# Designing a minibinder against a Spirochaetota PBP domain-containing protein

The target is a PBP domain-containing protein from a Spirochaetota bacterium, and the sequence shown may be just one domain of it.

Target sequence: MKTIITLLALSLMAPLAAQETDIALIVNKAIAVEKISAQDVRDIFTAKKRSWDDSTAVKIVIQSKNLPSFFEKFLGMSDSSFKKLWLKLTLEGKAKAPTDLTSDTEVLKYVAENSGAIGYVKAAALTDAVKRVSVTE

The site is a helical stretch of the target, from D79 to E92, and the loop that follows. It mixes nonpolar residues, such as W86, L87 and L91, with lysines, such as K83, K84 and K96. The binder has 93 residues and meets the site with three helices and a loop.

Starting binder: AFRDWIEDWMRFLKRILEDDGVFENEEEGGDDEEDKELKRIIEKRLEELKREERRLGNRDDRRLVRRLMRFLRELRRIMKIVIRRRRRRRARA

Folding the sequences together gives this model.
């Protein structure tokens, strides 16, 4: 029975770990979106959705080194699978390479300054310079 | 614009080159045929960039294209190694 208690303890620690890496999805303030479906998030970050409803080009920014858990958590993709998809897309000329930054501060600045930008940061790093959007599903 | 696009691409390729797991993750369908197709695409892109470099009048733009080509040649080298290793593992099984 201690093995079952250990598995339950690991389950409880998983929510705590998620809080420590709680990731906020953010967009430029000019984008008239407050909620994004989980499918739209996947389509945006895999280049299947390339423009917002107002025809502004979607500009994704990622943090593959700083926040690698985003890919599995929000896209259902491993880091390697995401990179391989985008490698093929960019080599075939179908999409421009994603902007890959190394800190929350850099991503906040990029998203604040680029009208179509969507990215993500640790929730604890949010500022009023960008708009947090919620994921529905 | 043009420079930002190339610099983003080079930064992305650098991340790929630093990540040993991109081509060795068998869960992601990293099979031999997909990797051979990717290598062929890299080779095609390199030939296109060689022609584009010769057409560019701007010295700084040519330098950027040459840097991009160096990243792609390194990627091609890694793809050759990955494909060879996968064939050797299959031959031993």
């Amino acid at each position: 029975m201690k093995t079952i208690i250990t598995l339950l303890a690991l389950s409880l620690m998983a929510p705590l770990a998620a809080q420590e890496t709680d990731i906020a999805l953010i967009v430029n303030k000019a984008i008239a979106v407050e909620k994004i479906s989980a499918q739209d998030v996947r389509d945006i970050f895999t280049a299947k959705k390339r423009s917002w409803d107002d025809s502004t080009a979607v500009k994704i920014v990622i943090q593959s080194k700083n926040l690698p858990s985003f890919f599995e958590k929000f896209l259902g993709m491993s880091d390697s699978s995401f990179k391989k998809l985008w490698l093929k897309l960019t080599l075939e000329g179908k999409a421009k390479a994603p902007t890959d930054l190394t800190s929350d501060t850099e991503v906040l600045k990029y998203v604040a300054e680029n009208s179509g930008a969507i990215g993500y940061v640790k929730a604890a790093a949010l500022t009023d310079a960008v708009k947090r959007v919620s994921v529905t599903e | 614009a043009f420079r930002d696009w190339i610099e983003d691409w080079m930064r992305f390729l650098k991340r790929i080159l630093e990540d040993d797991g991109v081509f060795e993750n068998e869960e992601e369908g990293g099979d031999d045929e997909e990797d051979k197709e990717l290598k062929r695409i890299i080779e095609k892109r390199l030939e296109e960039l060689k022609r584009e470099e010769r057409r560019l009048g701007n010295r700084d733009d040519r330098r950027l294209v040459r840097r991009l080509m160096r990243f792609l040649r390194e990627l091609r080298r890694i793809m050759k190694i990955v494909i060879r290793r996968r064939r050797r593992r299959r031959a031993r099984a």

All structures and binding effects here are computed predictions, not experimental findings. Each candidate mutates the best design so far and is compared with it.

## Candidate 1

What happens to predicted binding in the E34P+I41Q+I42K variant?

Result: It likely stays put.

In binder helix 2, Q41 still lies against target L91 and E92, and K42 against L91. Their methylene groups may stand in for the isoleucines. P34 gives up only a glancing contact with target K84. The starting design stays.

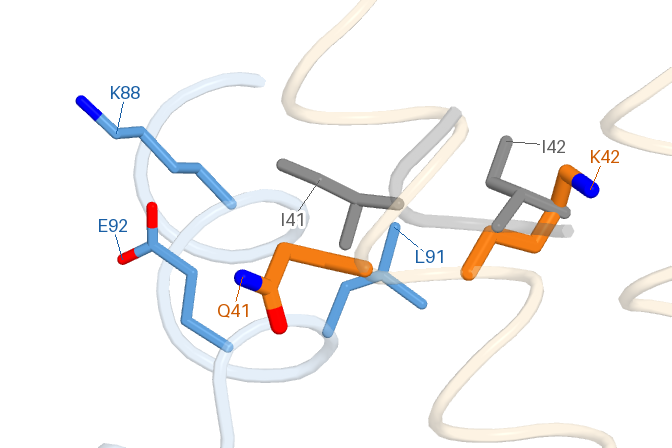
I41Q and I42K beside target K88, L91 and E92, with old side chains gray, new ones orange and target residues blue. In every panel, a dashed line is a polar contact in that particular model; only those that persist from model to model count as bonds in the text.

## Candidate 2

How would D8N change the binder's engagement with the target?

Result: It is predicted to strengthen engagement.

In helix 1, D8 hydrogen-bonds to target T99, whereas N8 bonds to the backbone of target A97. An amide can donate a hydrogen bond and carries no charge, which may suit this loop better. D8N is carried forward.

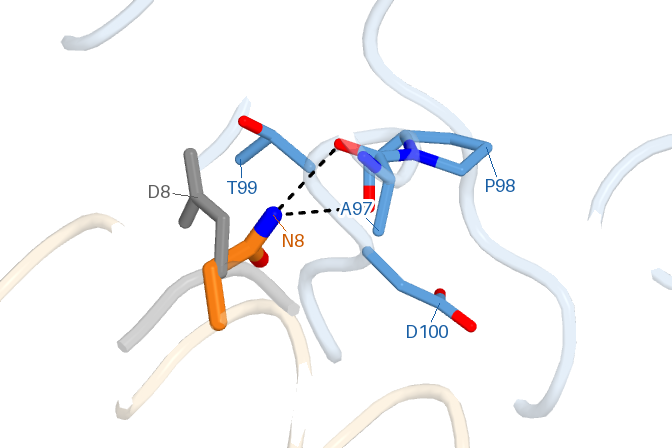
D8N beside target A97, P98, T99 and D100.

## Candidate 3

Is W5D+W9F+R15S affinity-enhancing, affinity-reducing or affinity-neutral?

Result: Affinity-neutral, by prediction.

In helix 1, D5 keeps the contact with target K96 and adds a salt bridge. F9 still rests on target T90 and L91 but cannot hydrogen-bond to T90. S15 gives up a salt bridge to target D100, along with an awkward approach to the positive K65. Gains and losses may cancel, and nothing is kept.

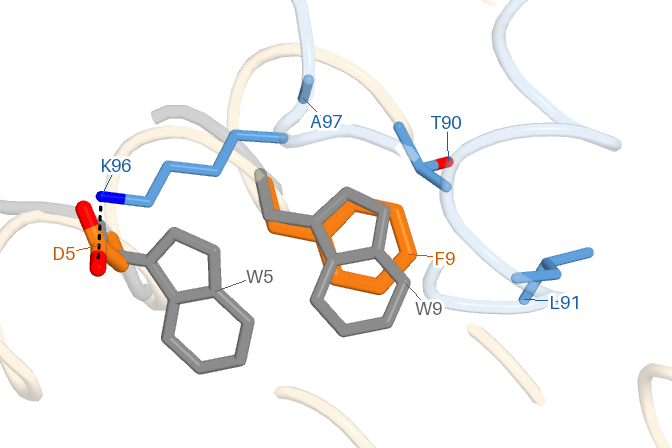
W9F and W5D beside target T90, L91, K96 and A97.

## Candidate 4

Good or bad for binding: R11N+V22A+I41V?

Result: Bad, according to the prediction.

N11 gains a hydrogen bond to the backbone of target D100. However, shrinking V22 in the binder loop removes its contacts with target S80, K83 and K84, and V41 reaches target L91 but no longer E92. Lost packing is a plausible cause, though no mutation is tested alone.

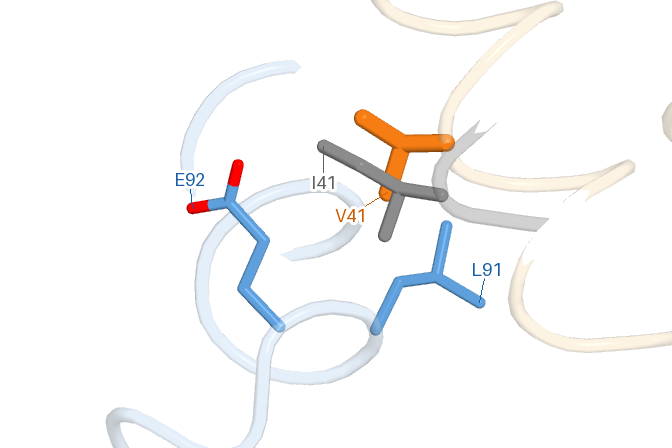
I41V beside target L91 and E92.

## Candidate 5

Does W9F raise predicted binding?

Result: It doesn't; binding is flat.

Phenylalanine loses the hydrogen bond to target T90, still covers T90 and L91, and also reaches L87. This suggests that an aromatic ring can serve here without the bond. The design keeps W9.

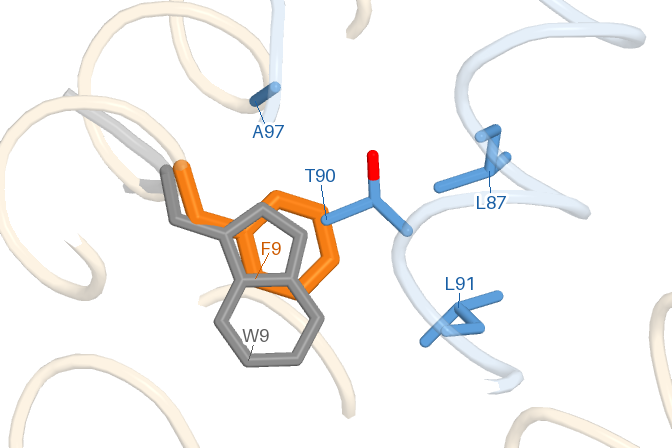
W9F beside target L87, T90, L91 and A97.

## Candidate 6

What happens to predicted binding in the E34D variant?

Result: It likely stays where it is.

Neither acid makes a lasting target contact from this helix 2 position, so shortening the side chain has little to disturb. E34 remains.

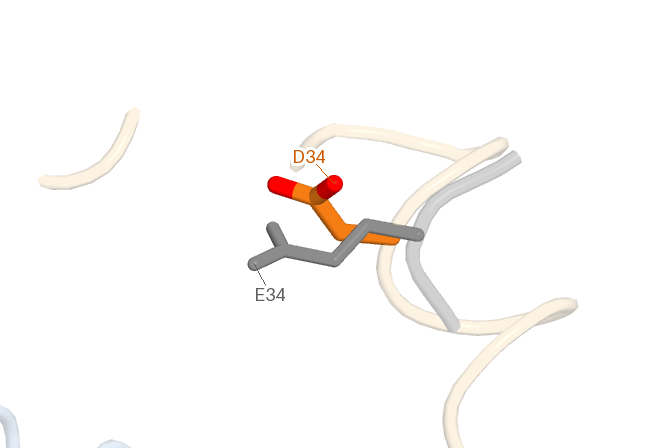
E34D, with no target residue close enough to be drawn.

## Candidate 7

How would N8P+F12M+D35N change engagement with the target?

Result: It is predicted to weaken engagement.

P8 touches target A97 without the hydrogen bond, and proline can strain a helix. F12, in helix 1, nestles among target K83, W86, L87, A97 and P98, while M12 meets only W86 and T90. N35 loses the salt bridge to target K84, although binder E34 forms one instead. Any of these changes could contribute.

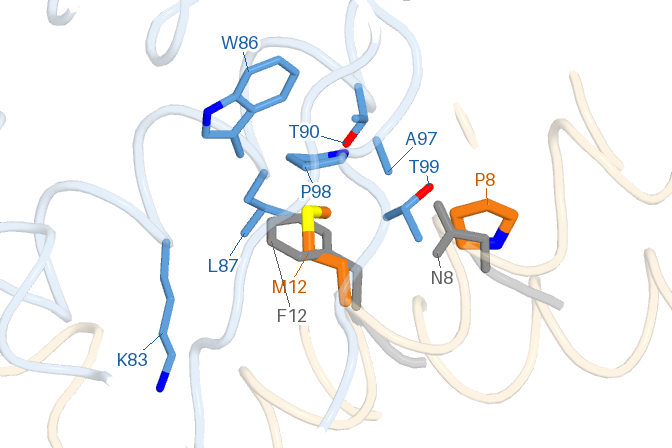
F12M and N8P beside target K83, W86, L87, T90, A97 and P98.

## Candidate 8

How would you categorise the effect of G21E on affinity?

Result: It is modelled as neutral.

Glycine and glutamate alike only brush target S80 from the binder loop. The new charge finds no partner, and the mutation is dropped.

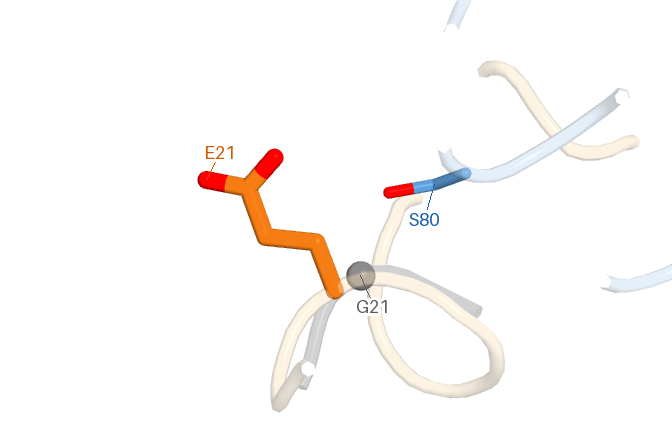
G21E beside target S80.

## Candidate 9

Good or bad for binding: L38M+I41K+R45S?

Result: Neither, in the prediction.

In helix 2, flexible M38 extends the contact with target K88 to L87 and L91. K41 keeps target E92 but leaves L91, which S45 now only grazes. Methionine may make up for the coverage its neighbours lose. Nothing is carried forward.

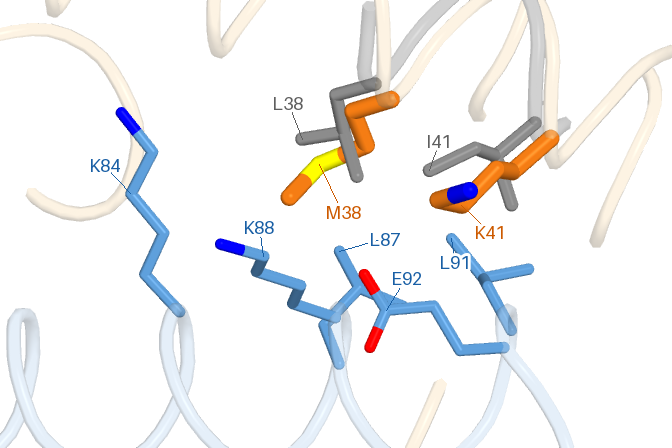
L38M and I41K beside target K84, L87, K88, L91 and E92.

## Candidate 10

Does N8R+F12L+E28K raise predicted binding?

Result: It doesn't; it lowers it sharply.

The variant cannot be placed on the target with confidence, so its contacts are unknown. It replaces the amide bonded to target A97, the ring beside target W86, and a glutamate that hydrogen-bonds to target S78 and S81. Added positive charge may suit this lysine-rich site poorly, but the cause is unresolved.

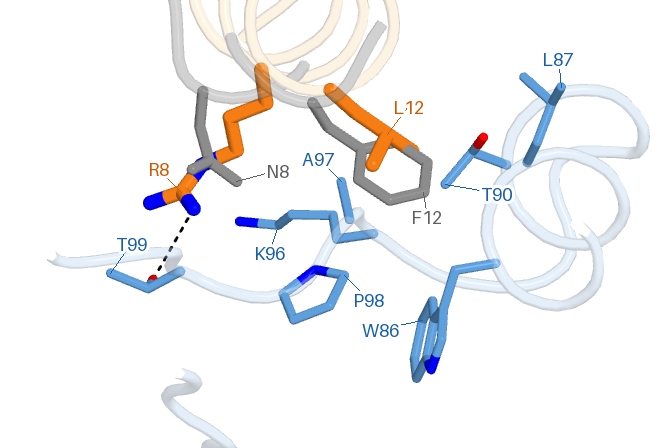
F12L and N8R beside target W86, L87, T90, K96, A97, P98 and T99.

## Candidate 11

What happens to predicted binding in the R11E+R15K+L75M variant?

Result: It likely goes down.

E11, like R11, has no stable target partner. K15 keeps the salt bridge to target D100 and adds a backbone hydrogen bond, while M75 in helix 3 still meets target L87. These contacts do not explain the drop. Elsewhere, binder F12 and D19 lose packing against target K83, and D19 its bond to S80.

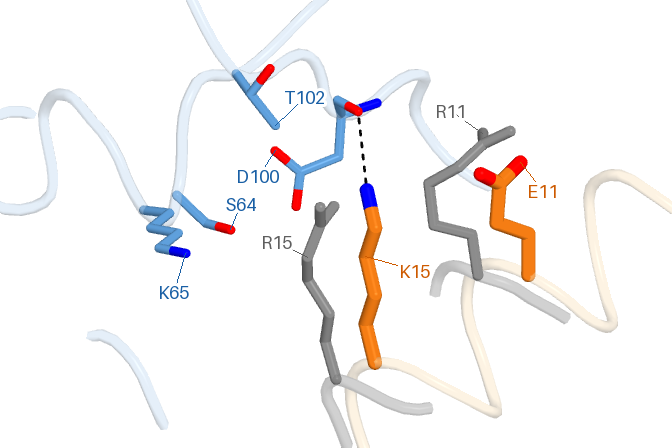
R15K and R11E beside target S64, K65, D100 and T102.

## Candidate 12

How would F12R+D35E+L72T change engagement with the target?

Result: It is predicted to weaken engagement greatly.

No reliable binding arrangement emerges. Arginine would bring a charge into the largely nonpolar pocket by target W86 and L87, a plausible cause. But the partner of target K84 also lengthens, and position 72, which skims target L91, turns polar, so the blame cannot be assigned.

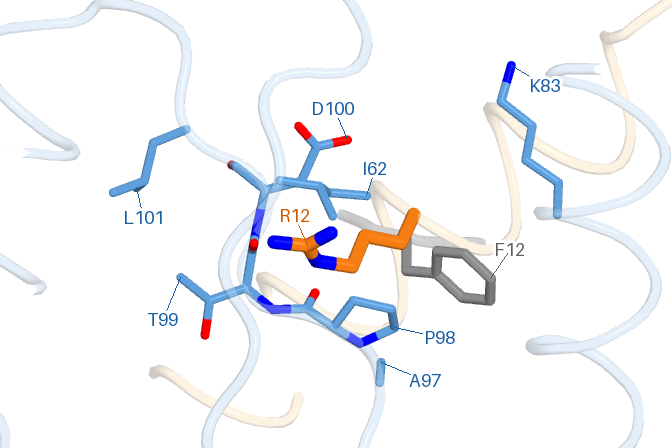
F12R, with the variant laid onto the earlier design's pose, beside target I62, K83, A97, P98 and D100.

## Candidate 13

Is R11K affinity-enhancing, affinity-reducing or affinity-neutral?

Result: Affinity-neutral, as computed.

K11 hydrogen-bonds to the backbone of target D100, where R11 had no regular contact. Binder F12 and D19 lose the same contacts as in candidate 11, so those losses need not mean weaker predicted binding. R11 stays.

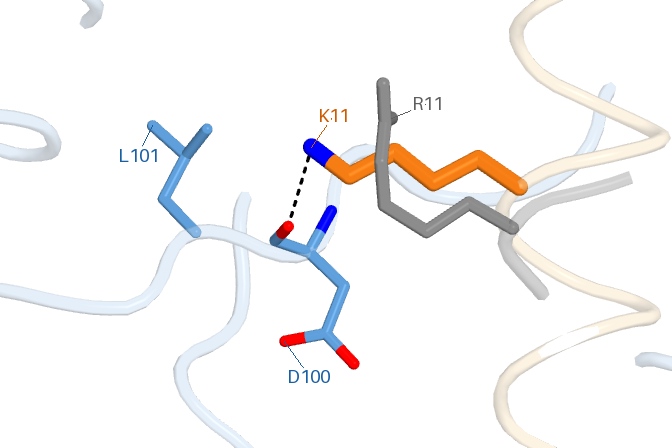
R11K beside target D100 and L101.

## Candidate 14

Good or bad for binding: L13F+D19Y+L75I?

Result: Very bad, by prediction.

D19, in the binder loop, forms a salt bridge with target K83 and a hydrogen bond with S80. Y19 makes neither and lies against target K65. F13 presses on target W86 and L87, and I75 still meets L87. The binder settles differently, drawing its F12 away from target K83 and L87. Either the lost acid or the added bulk could be responsible.

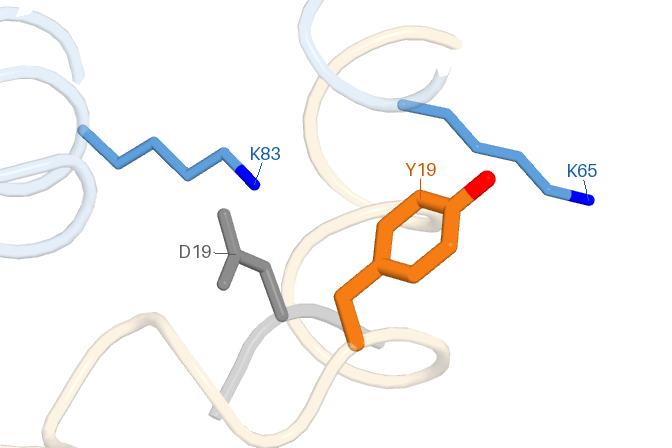
D19Y, with the old binder laid onto the new pose, beside target K65 and K83.

## Candidate 15

Does D19R raise predicted binding?

Result: It doesn't; it lowers it by a large margin.

Arginine holds no target contact, giving up both the K83 salt bridge and the S80 hydrogen bond. This single mutation isolates position 19. Together with candidate 14, it suggests that an acid belongs here, even with target D79 nearby.

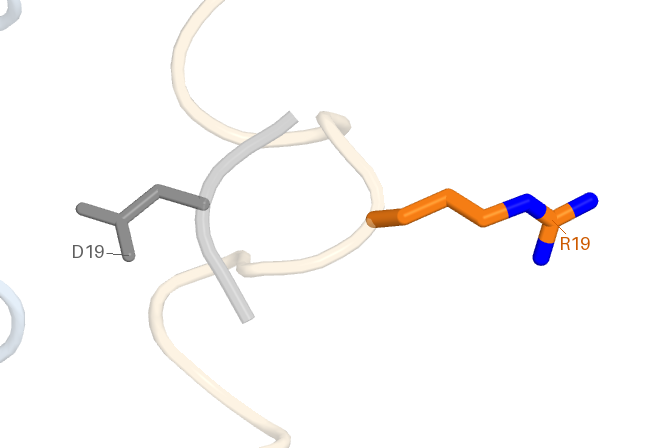
D19R, with the old binder laid onto the new pose and no target residue close enough to be drawn.

## Candidate 16

What happens to predicted binding in the F12L+R15F+L72M variant?

Result: It likely goes down steeply.

F15 trades the salt bridge to target D100 for broad contact that includes K83, W86 and P98, formerly neighbours of binder F12. L12 moves to target L87, T90 and L91, and M72 meets L91. As the binder repositions, its W5 leaves target K96 and its W9 leaves T90. The new ring may be pulling helix 1 out of register.

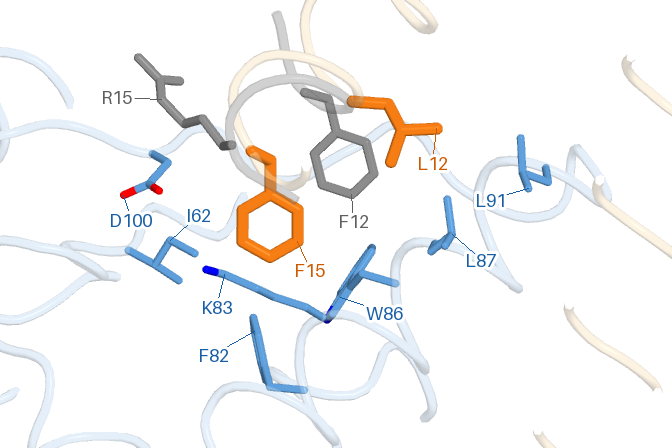
R15F and F12L, with the old binder laid onto the new pose, beside target I62, F82, K83, W86, L87, L91 and D100.

## Candidate 17

How would R15S+I16V+I41L change engagement with the target?

Result: It is predicted to strengthen engagement.

S15 sheds both the salt bridge to target D100 and the proximity to K65. V16 touches target K83 and L87 more lightly than isoleucine, L41 retains target L91 and E92, and binder D19 gains packing against target S80. Smaller side chains may let the binder loop seat better. Still, R15S also appears in the neutral candidate 3, and no mutation earns the credit alone. All three are carried forward.

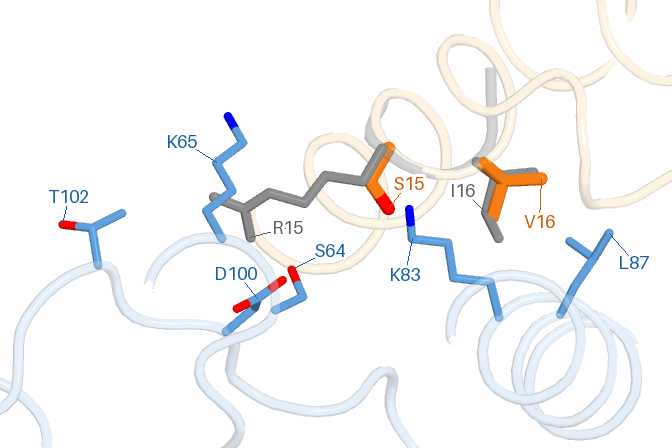
R15S and I16V beside target S64, K65, K83, L87, D100 and T102.

## Candidate 18

How would you categorise the effect of F12L+F23L+E37Q on affinity?

Result: It is predicted to be neutral.

L12 keeps only target W86 and A97, and L23 loses target K84 and just skims L87. Binder N8 also loses its backbone bond. In exchange, Q37 removes a negative charge near target E92, and binder S15 and V16 sit closer to the target. These may compensate, so leucine at 12 is tolerated in this setting. The mutations are not kept.

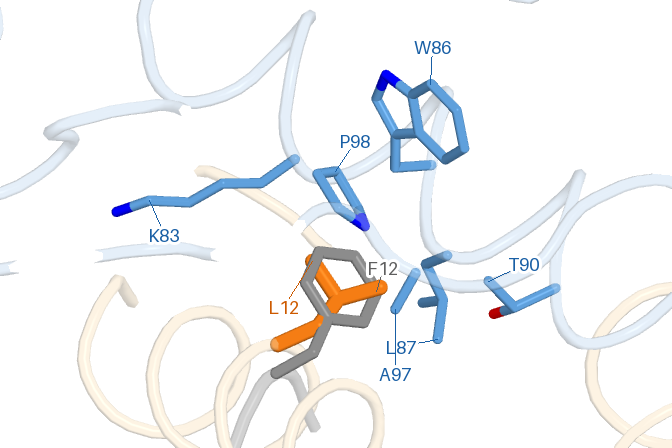
F12L beside target K83, W86, L87, T90, A97 and P98.

## The final design and what the target wants

The best design overall is candidate 17, carrying D8N+R15S+I16V+I41L. Its predicted binding is far better than that of the start, and its interface is modelled with confidence.

Final binder: AFRDWIENWMRFLKSVLEDDGVFENEEEGGDDEEDKELKRLIEKRLEELKREERRLGNRDDRRLVRRLMRFLRELRRIMKIVIRRRRRRRARA

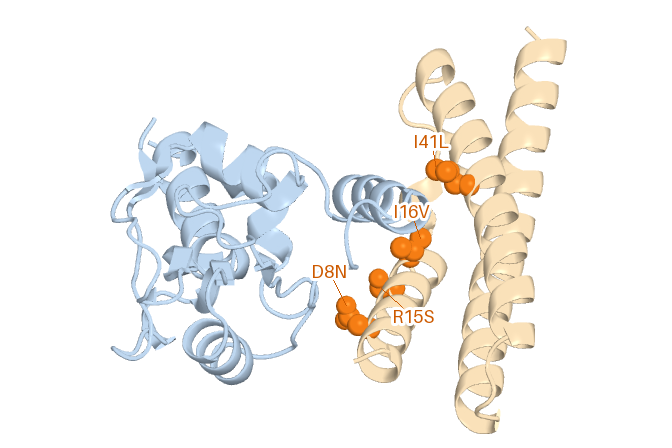
The whole final complex, with the target pale blue, the binder pale orange and the side chains that differ from the start as orange spheres.

The predictions favor an acid at binder position 19, facing target K83 and S80, and asparagine over aspartate at 8, facing the backbone of target A97. They favor a hydrophobic residue at 12, where phenylalanine fills the pocket by target W86, and accept tryptophan or phenylalanine at 9, against target T90.

Binder V22, F23, L38, L41 and I42 cover the target helix with nonpolar side chains, while D35 pairs with target K84. Serine at 15 and valine at 16 are favored in combination with L41. Positions 21 and 34 tolerate the substitutions tried.

Above all, the predictions argue against losing the acid at 19. Arginine at 12, proline or arginine at 8, aromatic bulk at 13 or 15, and alanine at 22 also call for caution, though each is seen only alongside other mutations.